Shaping a minibinder against a bacterial DUF4202 protein

The target was a bacterial protein containing a DUF4202 domain. Its binding site was largely helical and rich in lysine and arginine, with hydrophobic patches among the charges.

Target sequence: MAKNRFEKTIASFDAINAEDPHKEVIDGKEVPKELVYGHRMTGMLLDFEPEASETLRLAARCQHIKRWEIPREDYPMDRKGYLLWRTKLKKFHGELAGKLMKEHGYDDDDIQKVDDLLNKRRLKTDPETQALEDVVCLVFLKYYFDDFIAKHRDEEGKLVDIVQKTWRKMSEKGHQAALAMSHSDEALGIVQKALA

Starting sequence of the 81-residue minibinder: GWDIEEDFFEDAQGMDEDLFESLFDLLYDSIEEGKTPKEFIKAARKLVYANGVKDFKEFFEIFLAALQIRDPKTYKSYILN

This is the structural model for those sequences.
Amino acid sequence: MAKNRFEKTIASFDAINAEDPHKEVIDGKEVPKELVYGHRMTGMLLDFEPEASETLRLAARCQHIKRWEIPREDYPMDRKGYLLWRTKLKKFHGELAGKLMKEHGYDDDDIQKVDDLLNKRRLKTDPETQALEDVVCLVFLKYYFDDFIAKHRDEEGKLVDIVQKTWRKMSEKGHQAALAMSHSDEALGIVQKALA
Amino acid sequence: GWDIEEDFFEDAQGMDEDLFESLFDLLYDSIEEGKTPKEFIKAARKLVYANGVKDFKEFFEIFLAALQIRDPKTYKSYILN
Repeated sequence: MAKNRFEKTIASFDAINAEDPHKEVIDGKEVPKELVYGHRMTGMLLDFEPEASETLRLAARCQHIKRWEIPREDYPMDRKGYLLWRTKLKKFHGELAGKLMKEHGYDDDDIQKVDDLLNKRRLKTDPETQALEDVVCLVFLKYYFDDFIAKHRDEEGKLVDIVQKTWRKMSEKGHQAALAMSHSDEALGIVQKALA
Repeated sequence: GWDIEEDFFEDAQGMDEDLFESLFDLLYDSIEEGKTPKEFIKAARKLVYANGVKDFKEFFEIFLAALQIRDPKTYKSYILN
């Protein structure tokens, strides 16, 4: 069977992210970091929201699309630089995703919905924007927090602080999902301290 | 930053980013409700201080720079006019 427009669009996101020059080692193999991230986001979203809309599923897969194109270090390493970098990056993700969606026949309303999700619009009131934020946090806790702990083991205050701030970004459903997943012993200890 | 975990740490430390997005939401609500730029700025000041930021002017200048990146048409038509 020919792929539908959703599958073609996902494949387009993956084809771009497969070009990521930065690699992660998984099971002894080097794989493109942003491709792996997109797959992890999709898997976590479907576990978290099995009935996730088509646009939410698109947004999750492309949330980091071609992220290496706008490097953090091209901006001043201060508060202003960070905020402007994030603004440019979110705009870039939305525009690139929208271009690819249009090439595969999505209309302007669908493209706008994905753009809204990627730019975190209405985070406080839109359940889908909050769900995407929950999934970002859950992916961090599941796949990236252990590496962060390893780099910062002698900075327990920082480790506790990031968990507390991560928790504040999440909905109650997100909190329950975070507590239900498997954690390393070291990560669990930090999570328990952060929540005490 | 090429490390996703360190990039996420910066994002998580950036409670400023969540406040930033709330300011964008407030801006577009203000436009839809027909509020003047002065009315928006007054509401923005209250929101920013309620979230613990000490220097509204500095934070808001960064927000305006970001608005020029994200939506230059709105910056030109609403803020400058």

The binder's first helix lay against target residues including Phe140, Phe148 and Ile162. Its second helix offered acidic side chains to the target's Arg86, Lys90, Lys120 and Arg122, and its fourth covered the target's Leu83, Leu84 and Thr87. All structures and effects on binding described here were computed rather than measured. Each variant of the binder was built on and compared with the best design so far, called the reference.

The first variant had serine in place of Ala12, which touched target Ile162, and proline in place of Glu17, which formed salt bridges with target Arg86, Lys90 and Lys120. It came out level with the reference in the prediction. Ser12 rested against target Lys165, and Pro17 had no steady partner. New backbone hydrogen bonds to target Arg79 and Tyr82 may have offset the lost bridges.

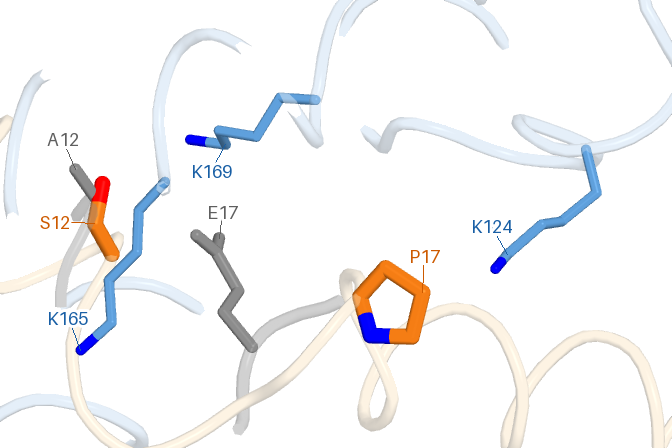
Proline at 17 and serine at 12 near target Lys124, Lys165 and Lys169, with old side chains gray, new ones orange and target residues blue. The close-ups each come from a single predicted structure, whose polar contacts are dashed; the discussion ignores those that don't recur across predictions.

Next came glutamate in place of Phe8, glutamine in place of Glu10 and methionine in place of Glu17. On the target, Phe8 had nestled against Val136, Cys137, Phe140 and Thr166, Glu10 had paired with Arg72, and Glu17 had bridged the basic cluster around Arg86. Predicted binding hardly changed. Glu8 met target Tyr82, Gln10 lost contact, and Met17 lay against target Leu83 and Arg86, perhaps making up for some lost hydrophobic packing.

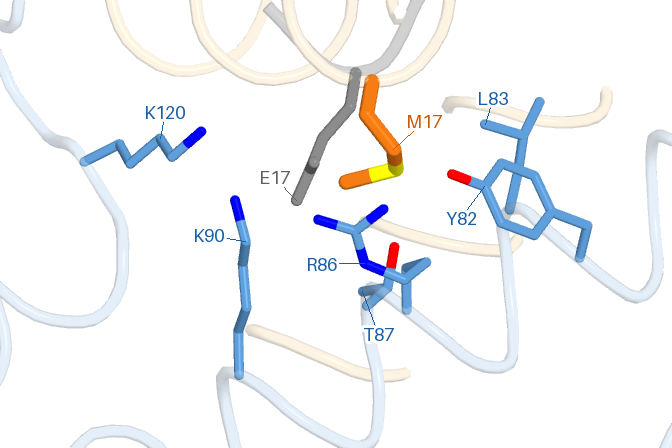
Methionine in place of Glu17, with target Leu83, Arg86, Lys90 and Lys120.

Another variant put aspartate in place of Glu5, which paired with target Lys151, and arginine in place of Glu10, the partner of target Arg72. It matched the reference in silico. Neither new residue held a steady contact, suggesting that those salt bridges contributed little.

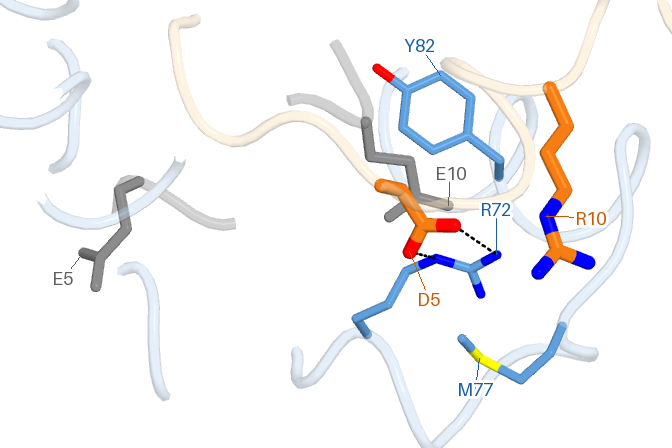
Aspartate at 5 and arginine at 10, with target Arg72, Met77 and Tyr82.

Aspartate in place of Gln13 was combined with asparagine in place of Glu21. Gln13 had hydrogen-bonded to target Asp161, and Glu21 had formed a salt bridge with target Lys90. This variant came out ahead in the prediction and became the reference. Asp13 had no steady partner, Asn21 hydrogen-bonded to Lys90, and the binder's Asp25 and Tyr28 picked up target Arg121. The second helix may have seated better, although neither mutation was tested alone.

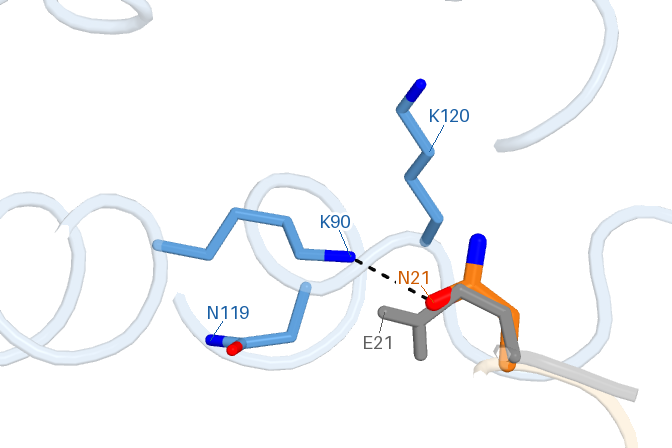
Asparagine in place of Glu21, with target Lys90, Asn119 and Lys120.

The following variant carried glycine in place of Asp3, methionine in place of Glu10 and glutamine in place of Arg70. The acids had paired with target Lys151 and Arg72, respectively, while Arg70 lay against target Asn119, near the like charge of target Arg121. The set was expected neither to help nor to hurt. Gly3 grazed target Arg67, Met10 touched target Tyr82, and Gln70 hydrogen-bonded to target Asn119 and Lys91. Reduced repulsion possibly balanced the lost bridges.

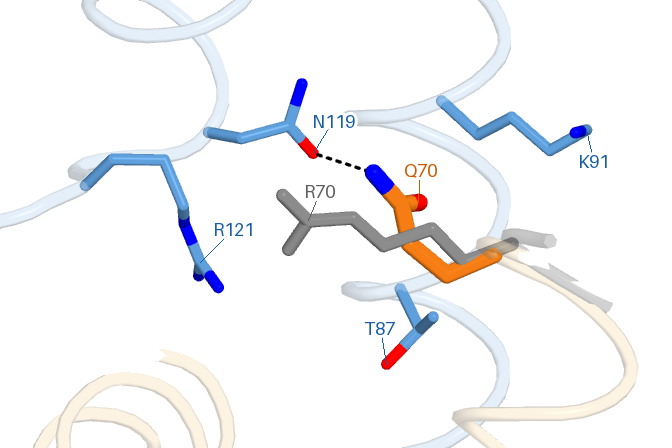
Glutamine in place of Arg70, with target Lys91, Asn119 and Arg121.

Tyrosine in place of Trp2, which had no steady contact, was tried with leucine in place of Glu10, which touched target Arg72 and Tyr82. The prediction was about even. Leu10 stayed against Tyr82, while Tyr2 reached target His22, Arg67 and Trp68 and hydrogen-bonded to target Glu34. These added contacts brought no evident net benefit.

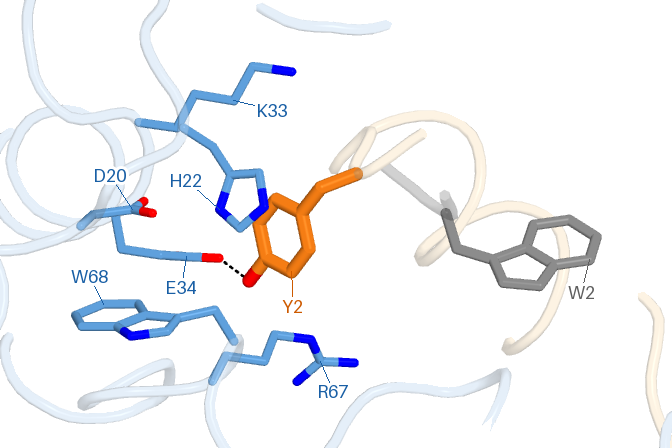
Tyrosine in place of Trp2, with target His22, Glu34, Arg67 and Trp68.

Methionine in place of Glu10 returned alongside lysine in place of Arg70, altering the neighbors of target Arg72 and Asn119. In silico, the variant kept pace with the reference. Met10 touched target Tyr82, and Lys70 hydrogen-bonded to Asn119. Again the bridge to Arg72 appeared dispensable.

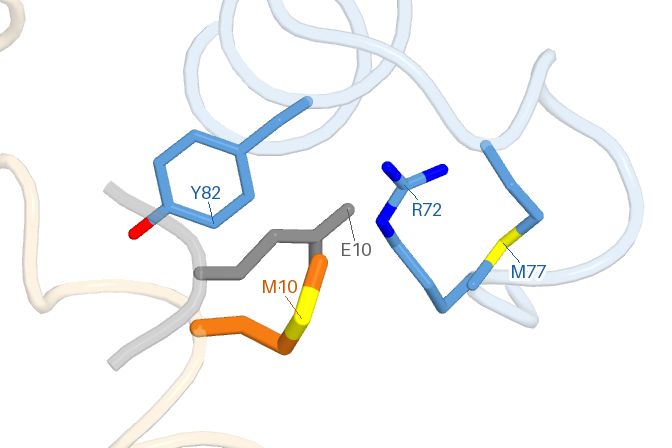
Methionine in place of Glu10, with target Arg72, Met77 and Tyr82.

A further variant had alanine in place of Glu10, glutamine in place of Asp13 and leucine in place of Phe20. Glu10 had touched target Arg72 and Tyr82, Asp13 nothing steadily, and Phe20 target Leu83. It outperformed the reference in silico, and all three mutations were carried forward. Ala10 and Leu20 kept the contacts with Tyr82 and Leu83, while the restored Gln13 remained free. The binder's Ala12 and Met15 gained packing against target Ile162 and Tyr82, so the smaller side chains at 10 and 20 may have allowed a closer fit.

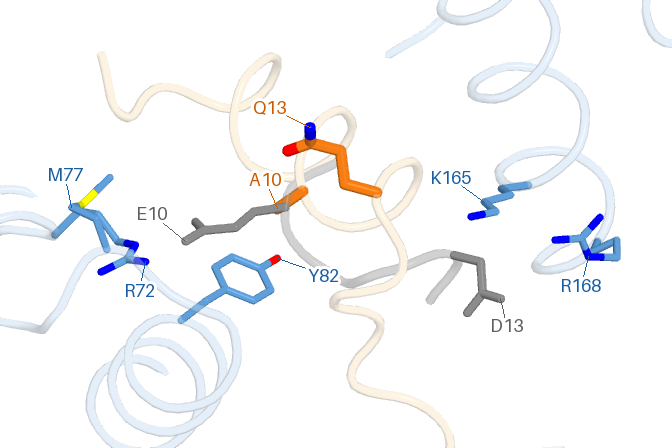
Alanine at 10 and glutamine at 13, with target Arg72, Tyr82 and Lys165.

Leucine was then put in place of Ala66, which sat against target Thr87, and tyrosine in place of Arg70, which bonded to target Asp115 and Asn119. The pair was expected to hurt binding. Leu66 spread over target Leu83, Leu84 and Thr87, while Tyr70 touched Asn119 without the polar bonds. Either those lost bonds or crowding at position 66 could have been responsible.

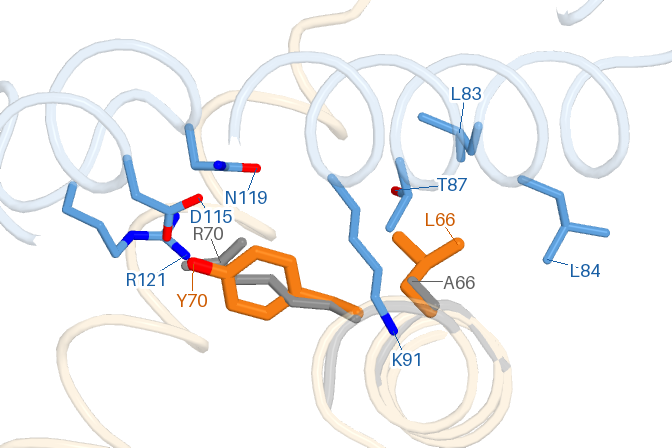
Leucine at 66 and tyrosine at 70, with target Leu83, Leu84, Thr87 and Asn119.

In this reference, Trp2 lay against target Arg72 and Trp85, and Ile4 against target Tyr37, Phe140 and Tyr144. Tyrosine in place of Trp2, with methionine in place of Ile4, left the prediction about where it was. Tyr2 hydrogen-bonded to target Glu34, and Met4 retained only Tyr144. This end of the binder seemed to accept several arrangements.

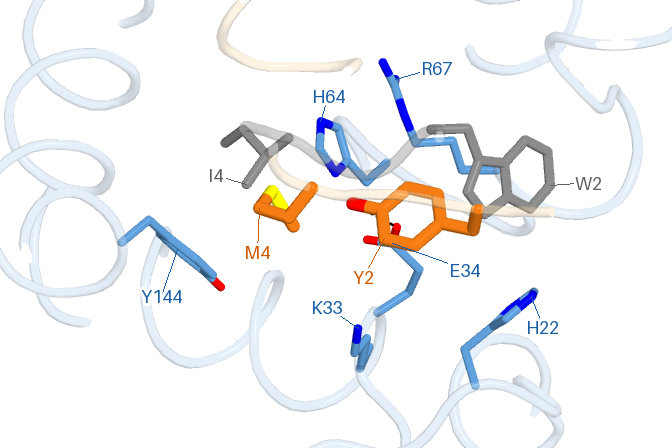
Tyrosine at 2 and methionine at 4, with target His22, Glu34 and Tyr144.

Tyrosine in place of Trp2 was also paired with leucine in place of Ala66, changing the residues beside target Trp85 and Thr87. The variant came out far behind in the prediction. Tyr2 again reached target Glu34, and Leu66 again covered target Leu83, Leu84 and Thr87. Because Tyr2 had been tolerated twice and both Leu66 variants fell behind, leucine was the likelier cause. Its bulk may have propped the fourth helix away from its preferred seat.

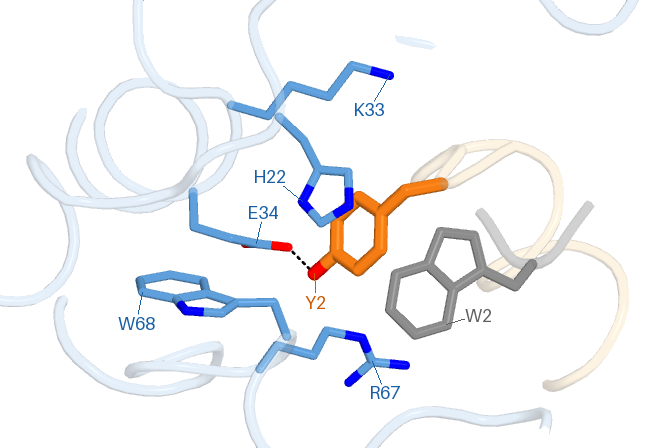
Tyrosine in place of Trp2, with target His22, Lys33, Glu34 and Arg67.

The next variant had tyrosine in place of Glu5, methionine in place of Phe8 and tryptophan in place of Asp25. Glu5 and Phe8 had lined the patch around target Phe140, while Asp25 had paired with target Arg121 and hydrogen-bonded to the backbone of target Arg122. It underperformed by a wide margin in silico. Tyr5 and Met8 stayed on the patch, but Trp25 touched only target Lys124, and the binder's Asp29 lost its bridge to Arg122. Since positions 5 and 8 had tolerated other changes, losing hold of this basic loop was a plausible cause.

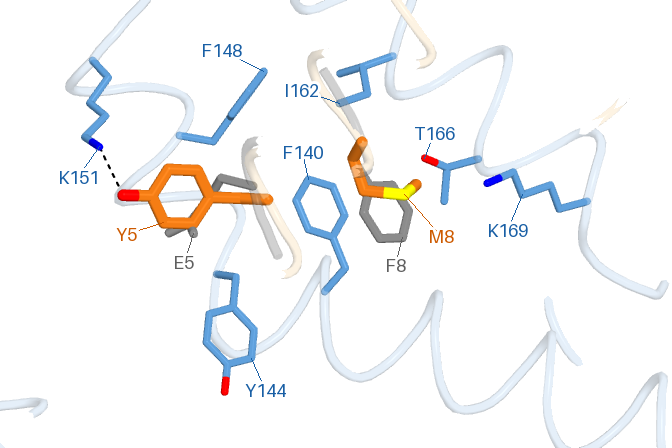
Tyrosine at 5 and methionine at 8, with target Phe140, Tyr144 and Phe148.

Aspartate in place of Phe9 came with asparagine in place of Asp16. Phe9 had rested against target Phe148, Lys158 and Ile162, whereas Asp16 only brushed target Leu83. Together the mutations were expected to help, and this variant became the reference. Asp9 still touched Phe148 and Ile162 and added a salt bridge to Lys158, while Asn16 remained peripheral. An acid probably suited this lysine-edged patch, though its effect was not isolated.

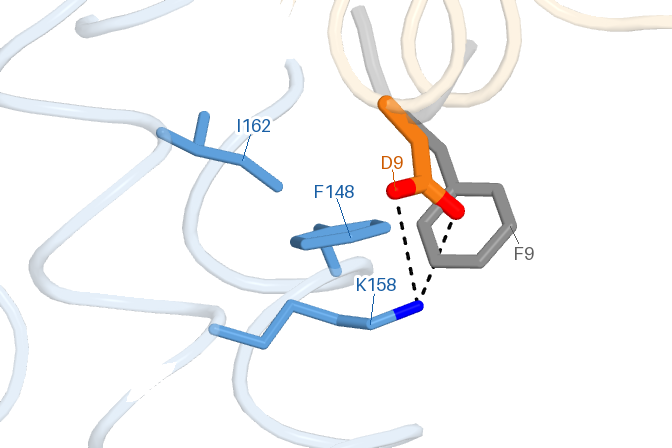
Aspartate in place of Phe9, with target Phe148, Lys158 and Ile162.

Then came leucine in place of Asp11, isoleucine in place of Phe59 and serine in place of Ala65. On the target, Asp11 had bonded to Tyr82 and Lys169, Phe59 had covered Arg79 and Leu83, and Ala65 had touched Leu84. The prediction put this variant behind. Leu11 lay against target Lys165, Ile59 lost contact, and Ser65 stayed on Leu84. Lost polar bonds and lost aromatic packing may both have mattered.

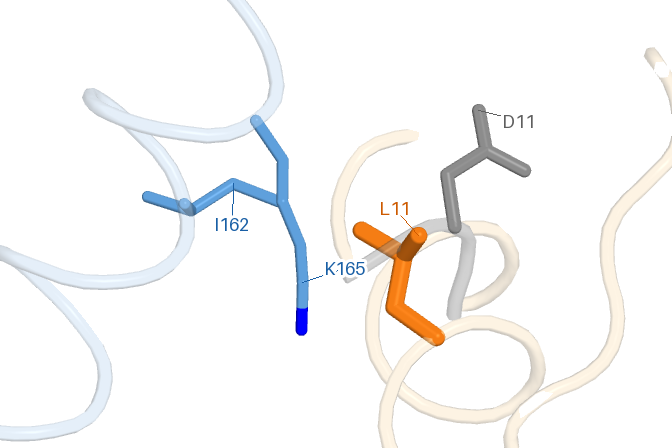
Leucine in place of Asp11, with target Ile162 and Lys165.

Another variant introduced tryptophan in place of Asp7, tyrosine in place of Met15 and phenylalanine in place of Ile69. Among target residues, Asp7 had bridged Arg67 and Arg86, Met15 had touched Arg79 and Tyr82, and Ile69 had fitted against Leu84, Thr87 and Lys88. It underperformed the reference in silico. Trp7 merely grazed Tyr82, Tyr15 added target Asp78, and Phe69 lost Leu84 and a backbone hydrogen bond to target Lys91. The rings apparently could not repay the lost charge pairing and fit.

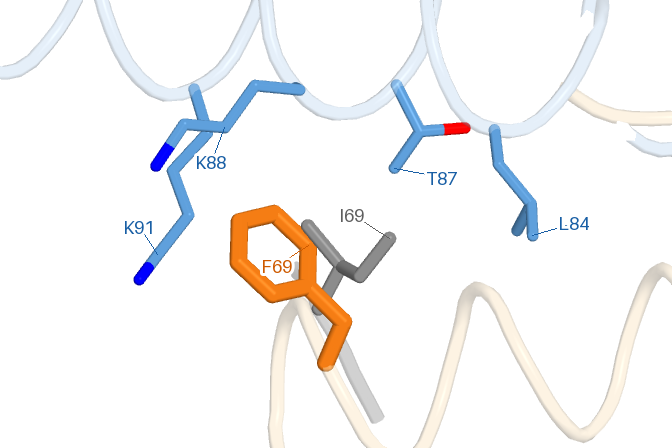
Phenylalanine in place of Ile69, with target Leu84, Thr87, Lys88 and Lys91.

Leucine in place of Asn21, glutamate in place of Ser22 and glutamine in place of Arg70 followed. The old residues had, in turn, hydrogen-bonded to target Lys90, brushed target Lys124 and leaned on target Asn119. The variant drew level in the prediction. Leu21 touched target Lys120, Glu22 paired with Lys124, and Gln70 hydrogen-bonded to Asn119. The binder's Glu17 lost its bridge to Lys120, so gains and losses may have canceled.

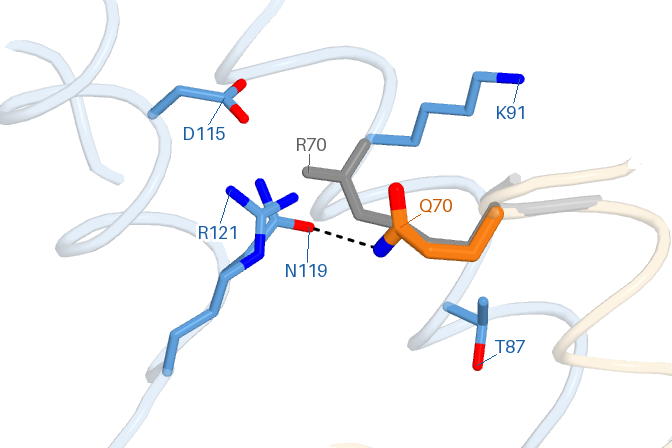
Glutamine in place of Arg70, with target Asp115, Asn119 and Arg121.

Glutamine in place of Asp7, the partner of target Arg67 and Arg86, was combined with asparagine in place of Ile62, which lay against target Arg79, Lys80 and Leu83. These mutations were expected to hurt binding greatly. Gln7 only skimmed target Tyr82 and Lys169, Asn62 kept only Lys80, and the binder shifted on the target. Removing a charged anchor and a hydrophobic one together probably unseated it.

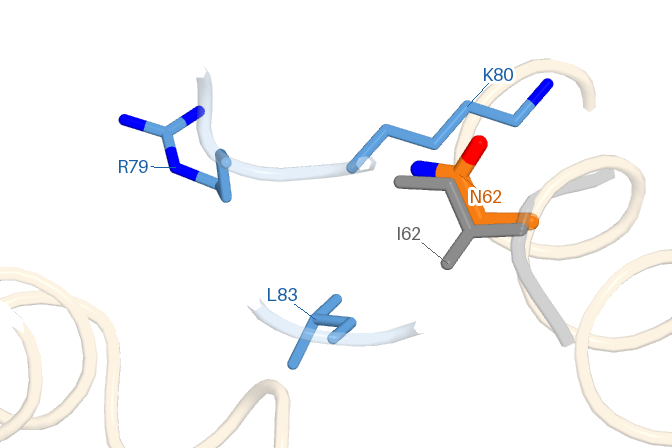
Asparagine in place of Ile62, with target Arg79, Lys80 and Leu83.

The best design overall was the variant that introduced Asp9 and Asn16 and inherited Ala10, Leu20 and Asn21. It came out far ahead of the start in the prediction, and its interface was modeled with confidence.

Final sequence: GWDIEEDFDADAQGMNEDLLNSLFDLLYDSIEEGKTPKEFIKAARKLVYANGVKDFKEFFEIFLAALQIRDPKTYKSYILN

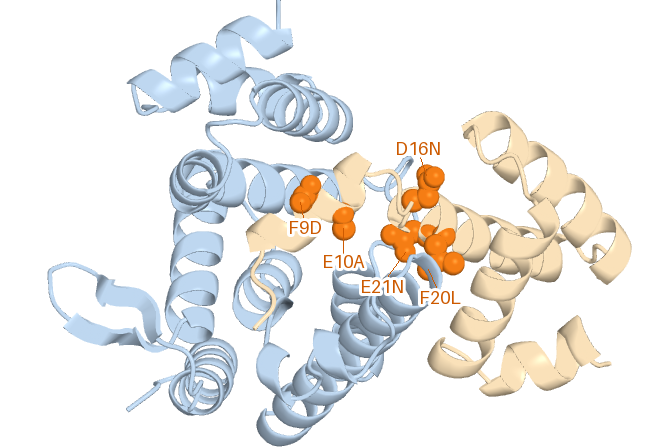
The final complex, with the target pale blue, the binder pale orange and side chains that differ from the start as orange spheres.

Overall, the predictions favored a binder that met this target's positive charges with well-placed acids: Asp7 for target Arg67 and Arg86, Asp9 for target Lys158, Asp11 for target Tyr82 and Lys169, and Asp25 and Asp29 for the loop around target Arg122. They also favored hydrophobic Phe59, Ile62 and Ile69 along the target helix from Arg79 to Lys88. Compact residues suited the close approaches, with alanine at binder positions 10 and 66, leucine at 20 and asparagine at 21. Because mutations came in groups, these assignments remained inferences.

Binder positions 2, 4 and 17 tolerated the replacements tried. The changes to avoid, according to the predictions, were added bulk at 66, loss of the acids at 7, 11 and 25, and reshaped or polar side chains on the fourth helix's hydrophobic face. Matching the target's charge and shape appeared to matter more than touching more of it.